# Side-chain preferences of a minibinder against an enterococcal iron chaperone

A loop tyrosine is the most distinctive residue at this site on the target, an iron chaperone from Enterococcus. The starting design, an 81-residue minibinder, meets its ring with an N-terminal loop and with helices 1 and 3.

Target sequence: MDAYLHAQPLARQEILTKVRQLIRQGAPEAIEKISYGMPTFWQGENVVHFANFKHHLGFYPTPEAISHFANQLTDYKTSKGAVQFPYSQAIPYELIGDITRWKVAQMEKK

Starting design: QPQFPWADPDTSRGIVRDLFVELKRMRPEREAGRLYRAFLNARSTSEERRAAQAIAELYARAAARERRRARRRSSSSSSSR

A model of the two together, with the target as the first chain:
Amino acid sequence: MDAYLHAQPLARQEILTKVRQLIRQGAPEAIEKISYGMPTFWQGENVVHFANFKHHLGFYPTPEAISHFANQLTDYKTSKGAVQFPYSQAIPYELIGDITRWKVAQMEKK
Amino acid sequence: QPQFPWADPDTSRGIVRDLFVELKRMRPEREAGRLYRAFLNARSTSEERRAAQAIAELYARAAARERRRARRRSSSSSSSR
Repeated sequence: MDAYLHAQPLARQEILTKVRQLIRQGAPEAIEKISYGMPTFWQGENVVHFANFKHHLGFYPTPEAISHFANQLTDYKTSKGAVQFPYSQAIPYELIGDITRWKVAQMEKK
Repeated sequence: QPQFPWADPDTSRGIVRDLFVELKRMRPEREAGRLYRAFLNARSTSEERRAAQAIAELYARAAARERRRARRRSSSSSSSR
């Protein structure tokens, strides 16, 4: 995780560190891993992934979360398991945290 | 019980699509397109994962190269000129 963040452009590292912290707060028992060359949080199964791209933050909270939060994601580009948060807009830190907490809650019901 | 960090198919498709789109922005080359088609047309989970990994590695190399070029241009601009 640290190596990934330090390899990113300096201008992005503050944003990505905050995203990491909010996901850790929402998934306090998750293990940080790297998969697909990107940050991954794992707690018996994948919770979320994220990645820095040149113009957006890629966020991958799985299809269940995209569907559940669809009304809050209408302004973003989405697919079944993915959403793009453009850096031309404010990064929705609170929403990222909400999605992460919801994912953990669903996983813990099992 | 340890698990591989492989995503479910729908999340995997989203991840790989984003990697491919960004690859095309940096280098619109046949290799990126070939790997993406191999991923989409994979006949087994093993083939799908291999193609996904190859695209991720290609992206990592391309992104590192782009950052190095950007640093060189900045250094050149900040030299006493």

All structures and binding changes here are computed, and none is confirmed by measurement. Substitutions always refer to the binder, and each design is built on, and compared with, the best design so far.

## 1. W6Y

Binder loop residue W6 rests against the target's tyrosine, Y36, and its backbone hydrogen-bonds to target N46. The predicted binding verdict on W6Y is steady, and it is not kept. Y6 preserves both interactions, suggesting that either ring serves here.

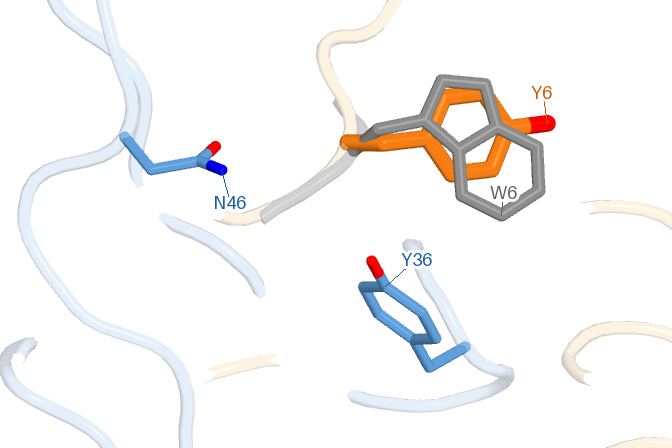
W6Y beside target Y36 and N46, with the old side chain gray, the new one orange and target residues blue. Each close-up shows one of several predicted models, with close polar atoms joined by dashes; the discussion ignores those that don't recur across predictions.

## 2. G14D and R25E

In helix 1, G14 grazes target Y60, S79 and A82, while R25 brushes target H55. Against the starting design, predicted binding is stronger, and both substitutions are carried forward. D14 hydrogen-bonds to target S79 and the backbone of K80, G81 and A82, whereas E25 remains peripheral. Backbone amides in a loop suit a carboxylate, making D14 the likelier contributor, although it is not tested alone.

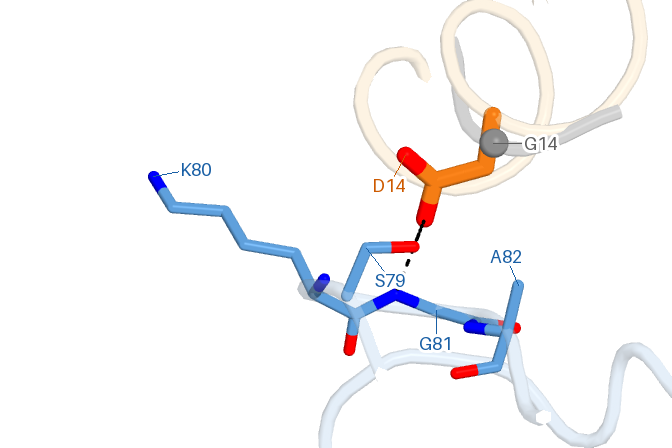
G14D beside target S79, K80, G81 and A82.

## 3. W6Y

W6 still contacts target Y36 and N46 in the updated binder. When W6Y is modeled here, the complex is essentially unaffected, and W6 stays. The tyrosine again reproduces both contacts.

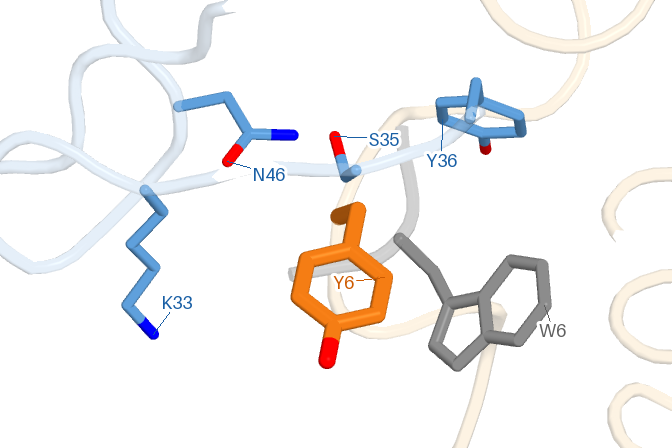
W6Y with target K33, S35, Y36 and N46.

## 4. P5G, D8F and D14Q

Binder P5 touches target S35, W42 and N46, D8 touches target P63, and D14 holds the target's 79–82 loop. The computed verdict is a large worsening, and the design is dropped. The pose shifts, and neither G5 nor F8 makes a lasting contact. Q14 reaches target S79 and Y60 but misses the loop backbone. Lost hydrogen bonds and a more flexible binder loop may both contribute.

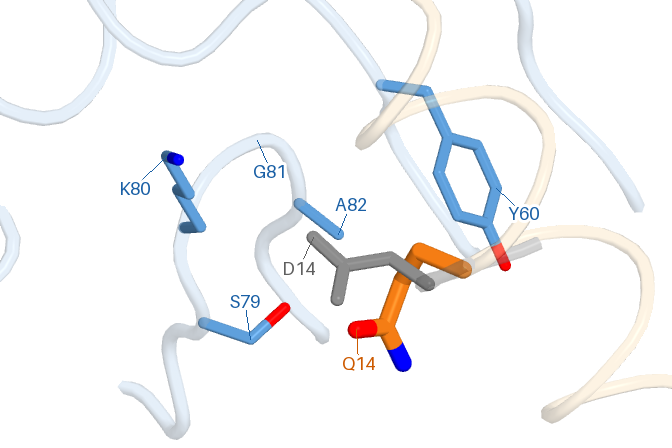
D14Q with target Y60 and the S79–A82 loop.

## 5. D14G, K24Q and E25Y

D14 bonds to the target's 79–82 loop, K24 has no stable partner, and E25 skims target H55. Compared with the best design so far, this one is predicted to bind far more weakly and is discarded. Y25 now leans on H55 and Q24 remains free, but G14 has no side chain to accept hydrogen bonds, which plausibly outweighs the added contact.

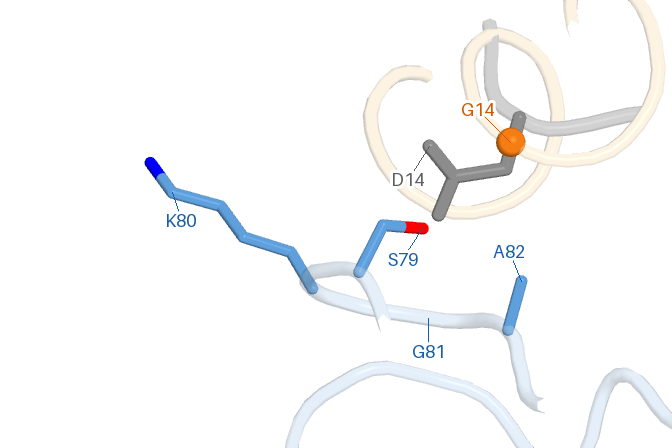
D14G beside target S79, K80, G81 and A82.

## 6. P5L

Binder P5 lies against target S35 and W42, with a backbone hydrogen bond to N46. Modeling P5L leaves the complex about as stable, so proline remains. L5 contacts target K33, T40 and W42 and adds a backbone bond to S35, evidently without net benefit.

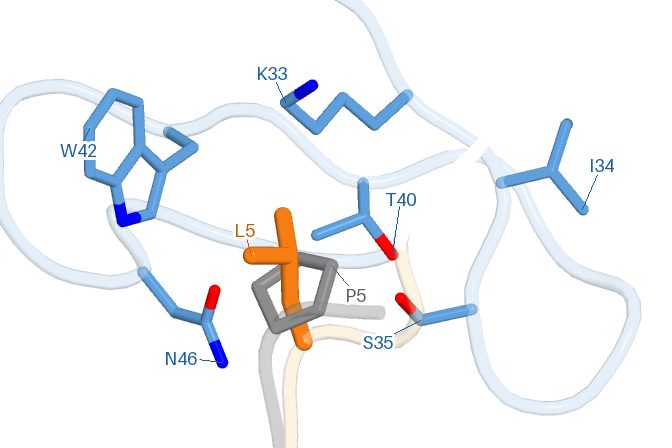
P5L among target K33, S35, T40, W42 and N46.

## 7. Q1R, D10Q and E22D

Q1 has no lasting contact. In helix 1, D10 touches target P63 and forms a salt bridge with K80, while E22 lies against target F53. Predicted binding worsens, and none is retained. R1 stays free, Q10 keeps its neighbors but loses the salt bridge, and D22 adds a bond to the target K54 backbone. The cost cannot be assigned to one substitution.

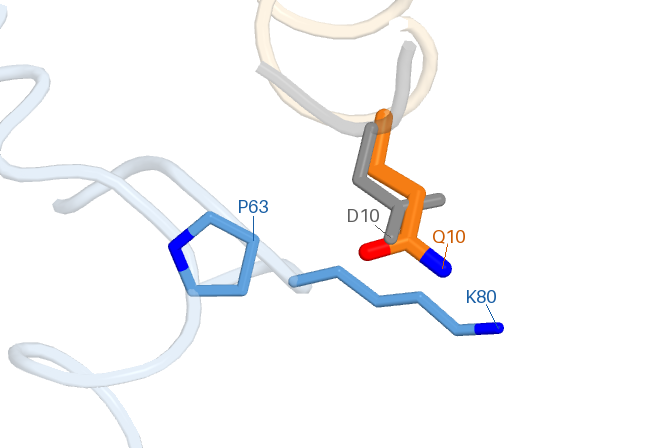
D10Q beside target P63 and K80.

## 8. P5F, W6Y and P9S

P5 contacts target S35, W42 and N46, W6 contacts Y36 and N46, and P9 has no stable partner. Relative to the best design so far, computed binding is weaker, and the set is rejected. F5 reaches target K33 and W42, and S9 remains free, but Y6 and binder V16 lose touch with target Y36. Since W6Y alone is neutral, the proline replacements, or the combination, probably disturb this region.

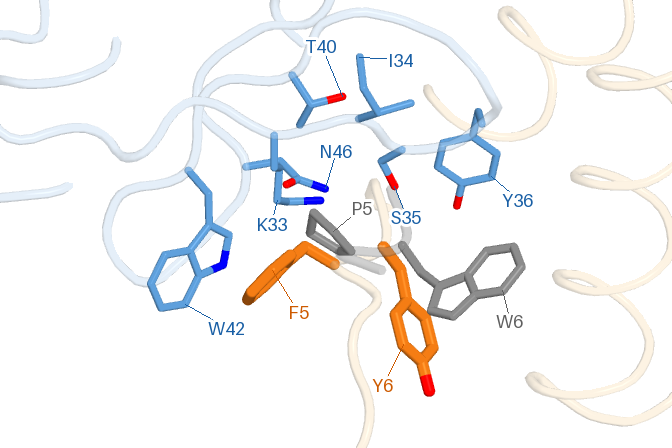
P5F and W6Y with target K33, S35, Y36, W42 and N46.

## 9. P5L, D10V and R67I

P5 sits on target S35 and W42, D10 pairs with target K80, and R67 in helix 3 meets target A7, Q8 and P9. The modeled complex is about as stable as before, and the design is set aside. L5 again reaches target K33 and T40, V10 touches P63 and K80, and I67 retains only P9. The salt bridge thus seems dispensable, and is a doubtful explanation for design 7.

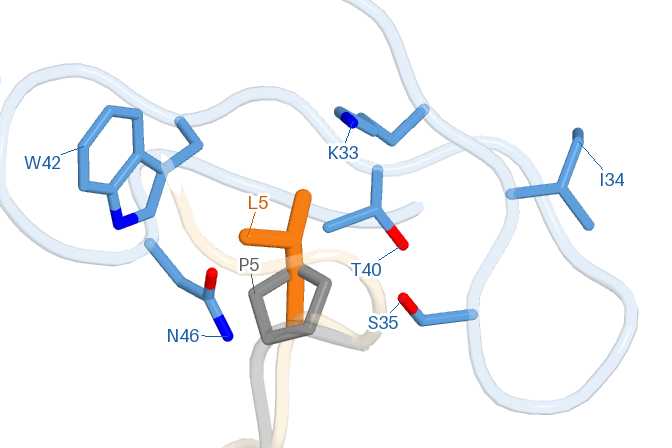
P5L with target K33, S35, T40, W42 and N46.

## 10. D14N and E25Q

D14 hydrogen-bonds to the target's 79–82 loop, and E25 is marginally in contact with target H55. The predicted verdict is much worse binding, so both acids stay. N14 touches target A82 without the hydrogen bonds, and Q25 has no steady partner. Asparagine nearly matches aspartate in shape, which suggests that the loop needs the charge, though E25Q may share the blame.

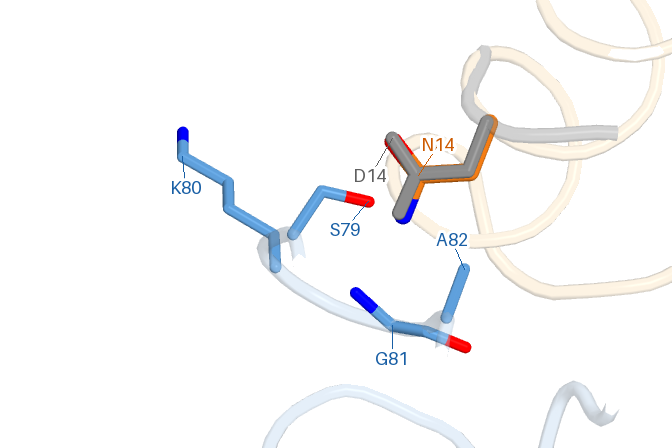
D14N beside target S79, K80, G81 and A82.

## 11. I15L

I15, in helix 1, nestles among target Y36, M38, H49 and Y60. Against the best design so far, I15L is predicted to be weaker and is not adopted. Leucine reaches the same residues, but binder A7 and S12 lose their hydrogen bonds to Y36. Moving the side-chain branch probably alters how the binder sits around that tyrosine.

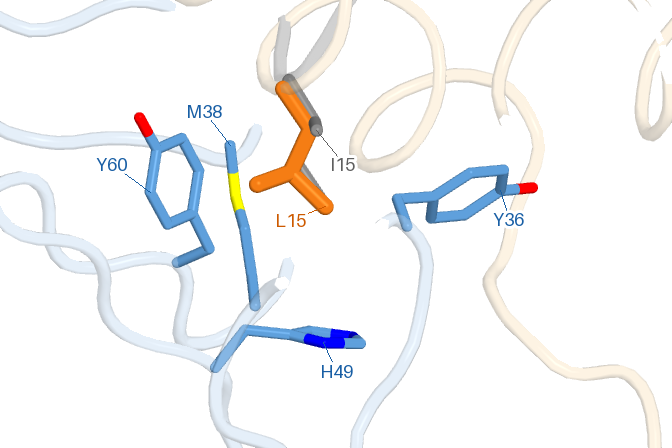
I15L among target Y36, M38, H49 and Y60.

## 12. P2L and E22A

P2 has no persistent contact, and E22 lies against target F53. When both substitutions are modeled, the complex is destabilized, and they are dropped. L2 stays free and A22 still touches F53. Alanine may cover the ring less well, but the contacts offer no clear explanation.

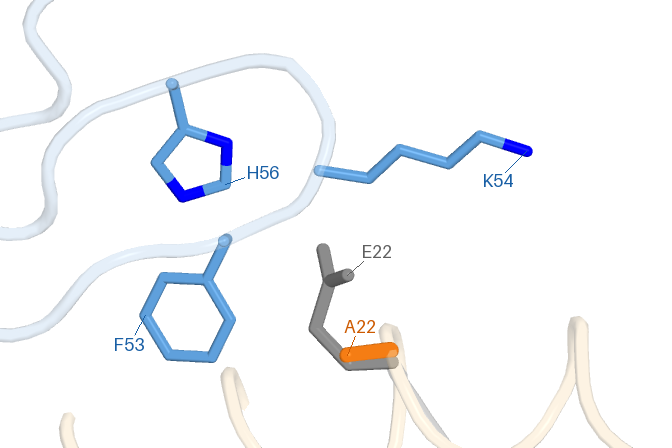
E22A near target F53, K54 and H56.

## 13. R17Y and Y59P

Binder R17 hydrogen-bonds to target S79, and Y59 in helix 3 rests on target F53. The computed verdict is far worse, and the pair is rejected. No reliable bound arrangement emerges, so new contacts cannot be described. Proline within a helix is a likely disruption, although losing R17 may also matter.

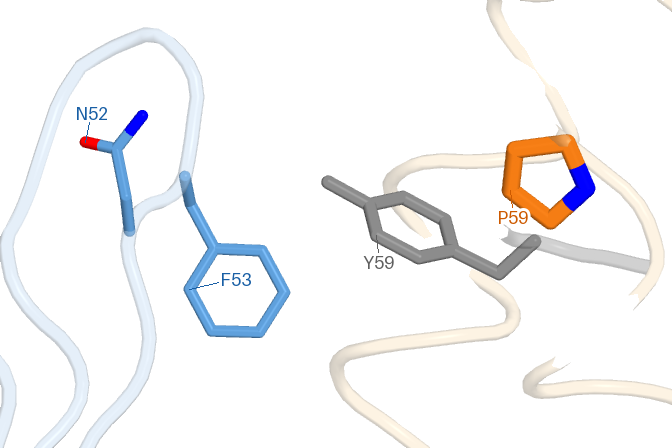
Y59P near target N52 and F53.

## 14. D18N and E22F

Binder D18 touches target F53 and hydrogen-bonds to Y60, while E22 also flanks F53. Predicted binding is far weaker than for the best design so far, and neither is kept. The binder's placement becomes too uncertain to interpret. A poorer acceptor for the Y60 hydroxyl, or crowding beside F53, could be responsible.

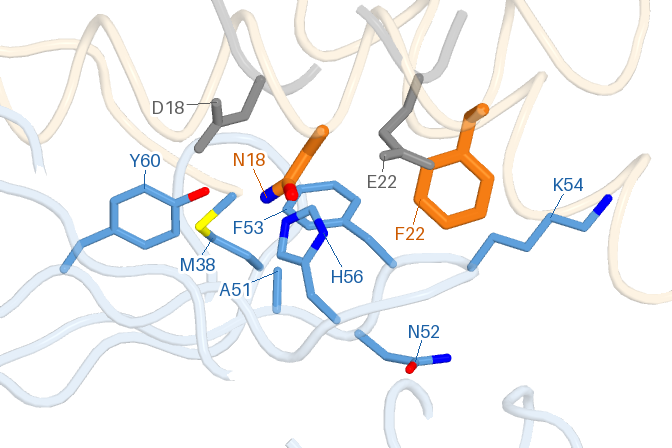
D18N and E22F, laid onto the earlier design's pose, near target F53, K54, H56 and Y60.

## 15. F4W, P5L and A56S

F4 touches target S35, P5 meets S35, W42 and N46, and A56 in helix 3 touches target Y36. With these substitutions the modeled complex is stabilized, and all are carried forward. W4 lies against target K33 and W42 and takes over backbone bonding to N46, also bonding to S35. L5 withdraws to light contact, and S56 stays on Y36. The broad indole may anchor this shifted loop, but its contribution is not isolated.

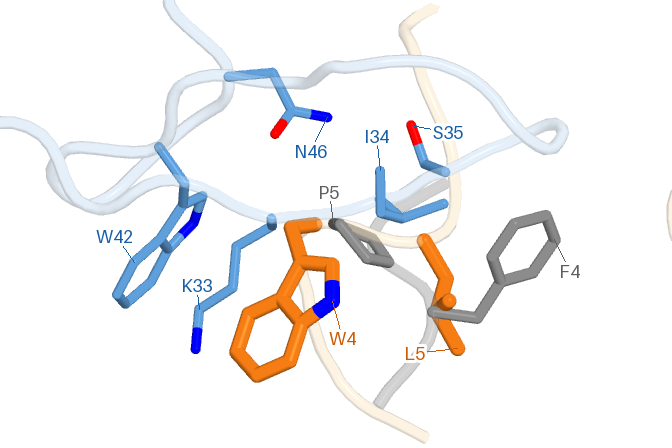
F4W and P5L near target K33, S35, W42 and N46, with the old binder laid onto the new pose.

## 16. W4F and W6Y

W4 now contacts target K33, S35, W42 and N46, and W6 rests on target Y36. The predicted verdict is a worsening, so both tryptophans remain. F4 moves to S35 and Y36, Y6 holds only a backbone bond to N46, and binder L5 returns to target K33 and T40. Given the earlier neutrality of W6Y, losing W4 is the likelier cause, although the background differs.

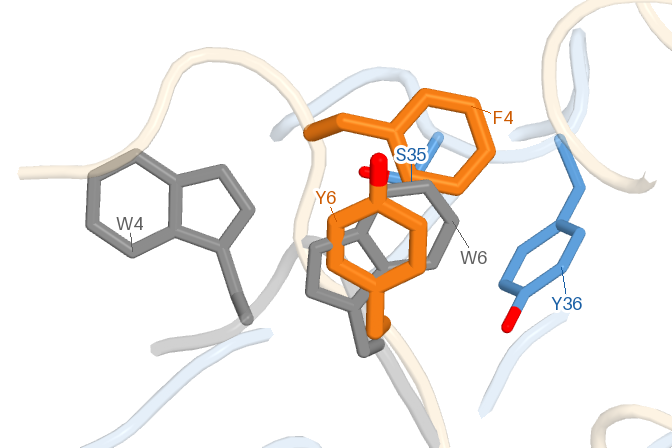
W4F and W6Y near target S35 and Y36, with the old binder laid onto the new pose.

## 17. I15L

I15 still sits among target Y36, M38, H49 and Y60. Against the best design so far, computed binding with leucine is far weaker, and isoleucine stays. L15 retains only M38 and Y60, while binder W4 and A7 lose their backbone hydrogen bonds to the target. As in design 11, a change of shape here appears to unsettle neighboring contacts.

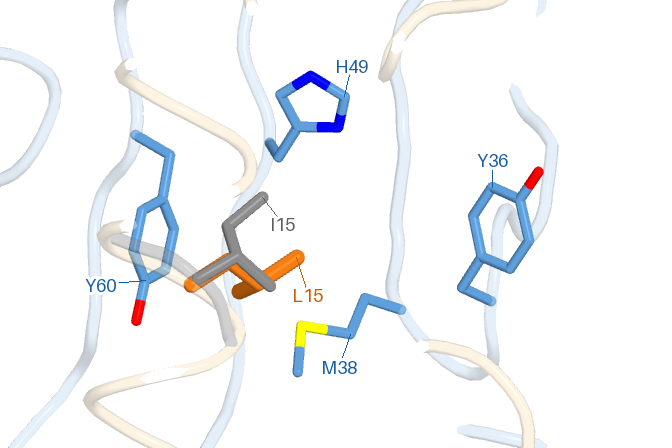
I15L with target Y36, M38, H49 and Y60.

## 18. E29G

E29 lies in a binder loop and has no lasting contact with the target. When E29G is modeled, the complex is stabilized, and the substitution is kept. G29 gains no contact, and binder W4 loses its backbone bond to target S35. The contacts do not explain the gain, though glycine may ease the loop's conformation.

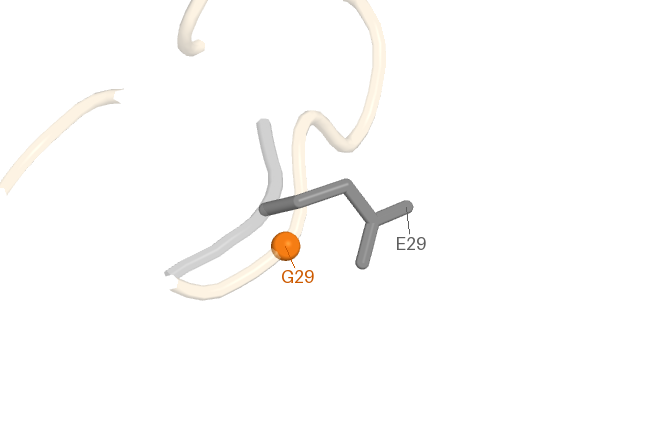
E29G, with no target residue close enough to be drawn.

## What the predictions favor at this site

Design 18 is the best overall, combining F4W, P5L, G14D, R25E, E29G and A56S. Its modeled interface is confident, and its predicted binding is far better than that of the starting design.

Final design: QPQWLWADPDTSRDIVRDLFVELKEMRPGREAGRLYRAFLNARSTSEERRAAQAISELYARAAARERRRARRRSSSSSSSR

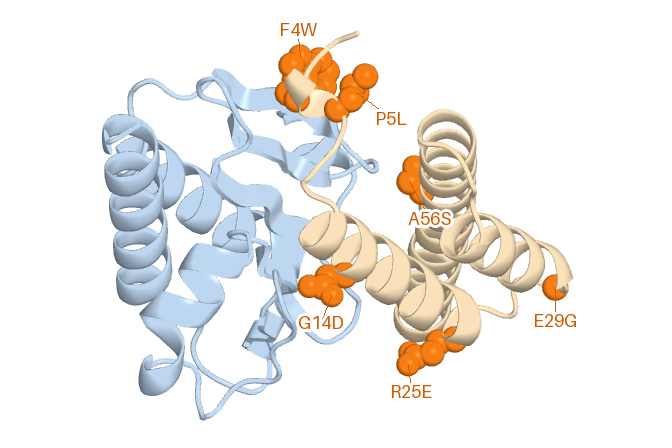
The final complex, with the target pale blue, the binder pale orange and side chains that differ from the start as orange spheres.

The predictions favor surrounding target Y36 with binder W6, A7, S12, I15, V16 and S56. Position 15 prefers isoleucine, whose branching seems to suit the space among target Y36, M38, H49 and Y60. They also favor aspartate at 14 for the target's 79–82 loop and tryptophan at 4 against target K33 and W42, though both inferences rest on combined substitutions. Binder D18, L19, E22 and Y59 cover target F53, with D18 also bonding to Y60, and are best left in place. Position 6 can accept tyrosine, the salt bridge at 10 appears optional, and glycine is favored at 29.

The models argue against leucine at 15 and, with less certainty about the individual causes, against a neutral residue at 14, a smaller ring at 4, proline in helix 3, and D18N combined with E22F.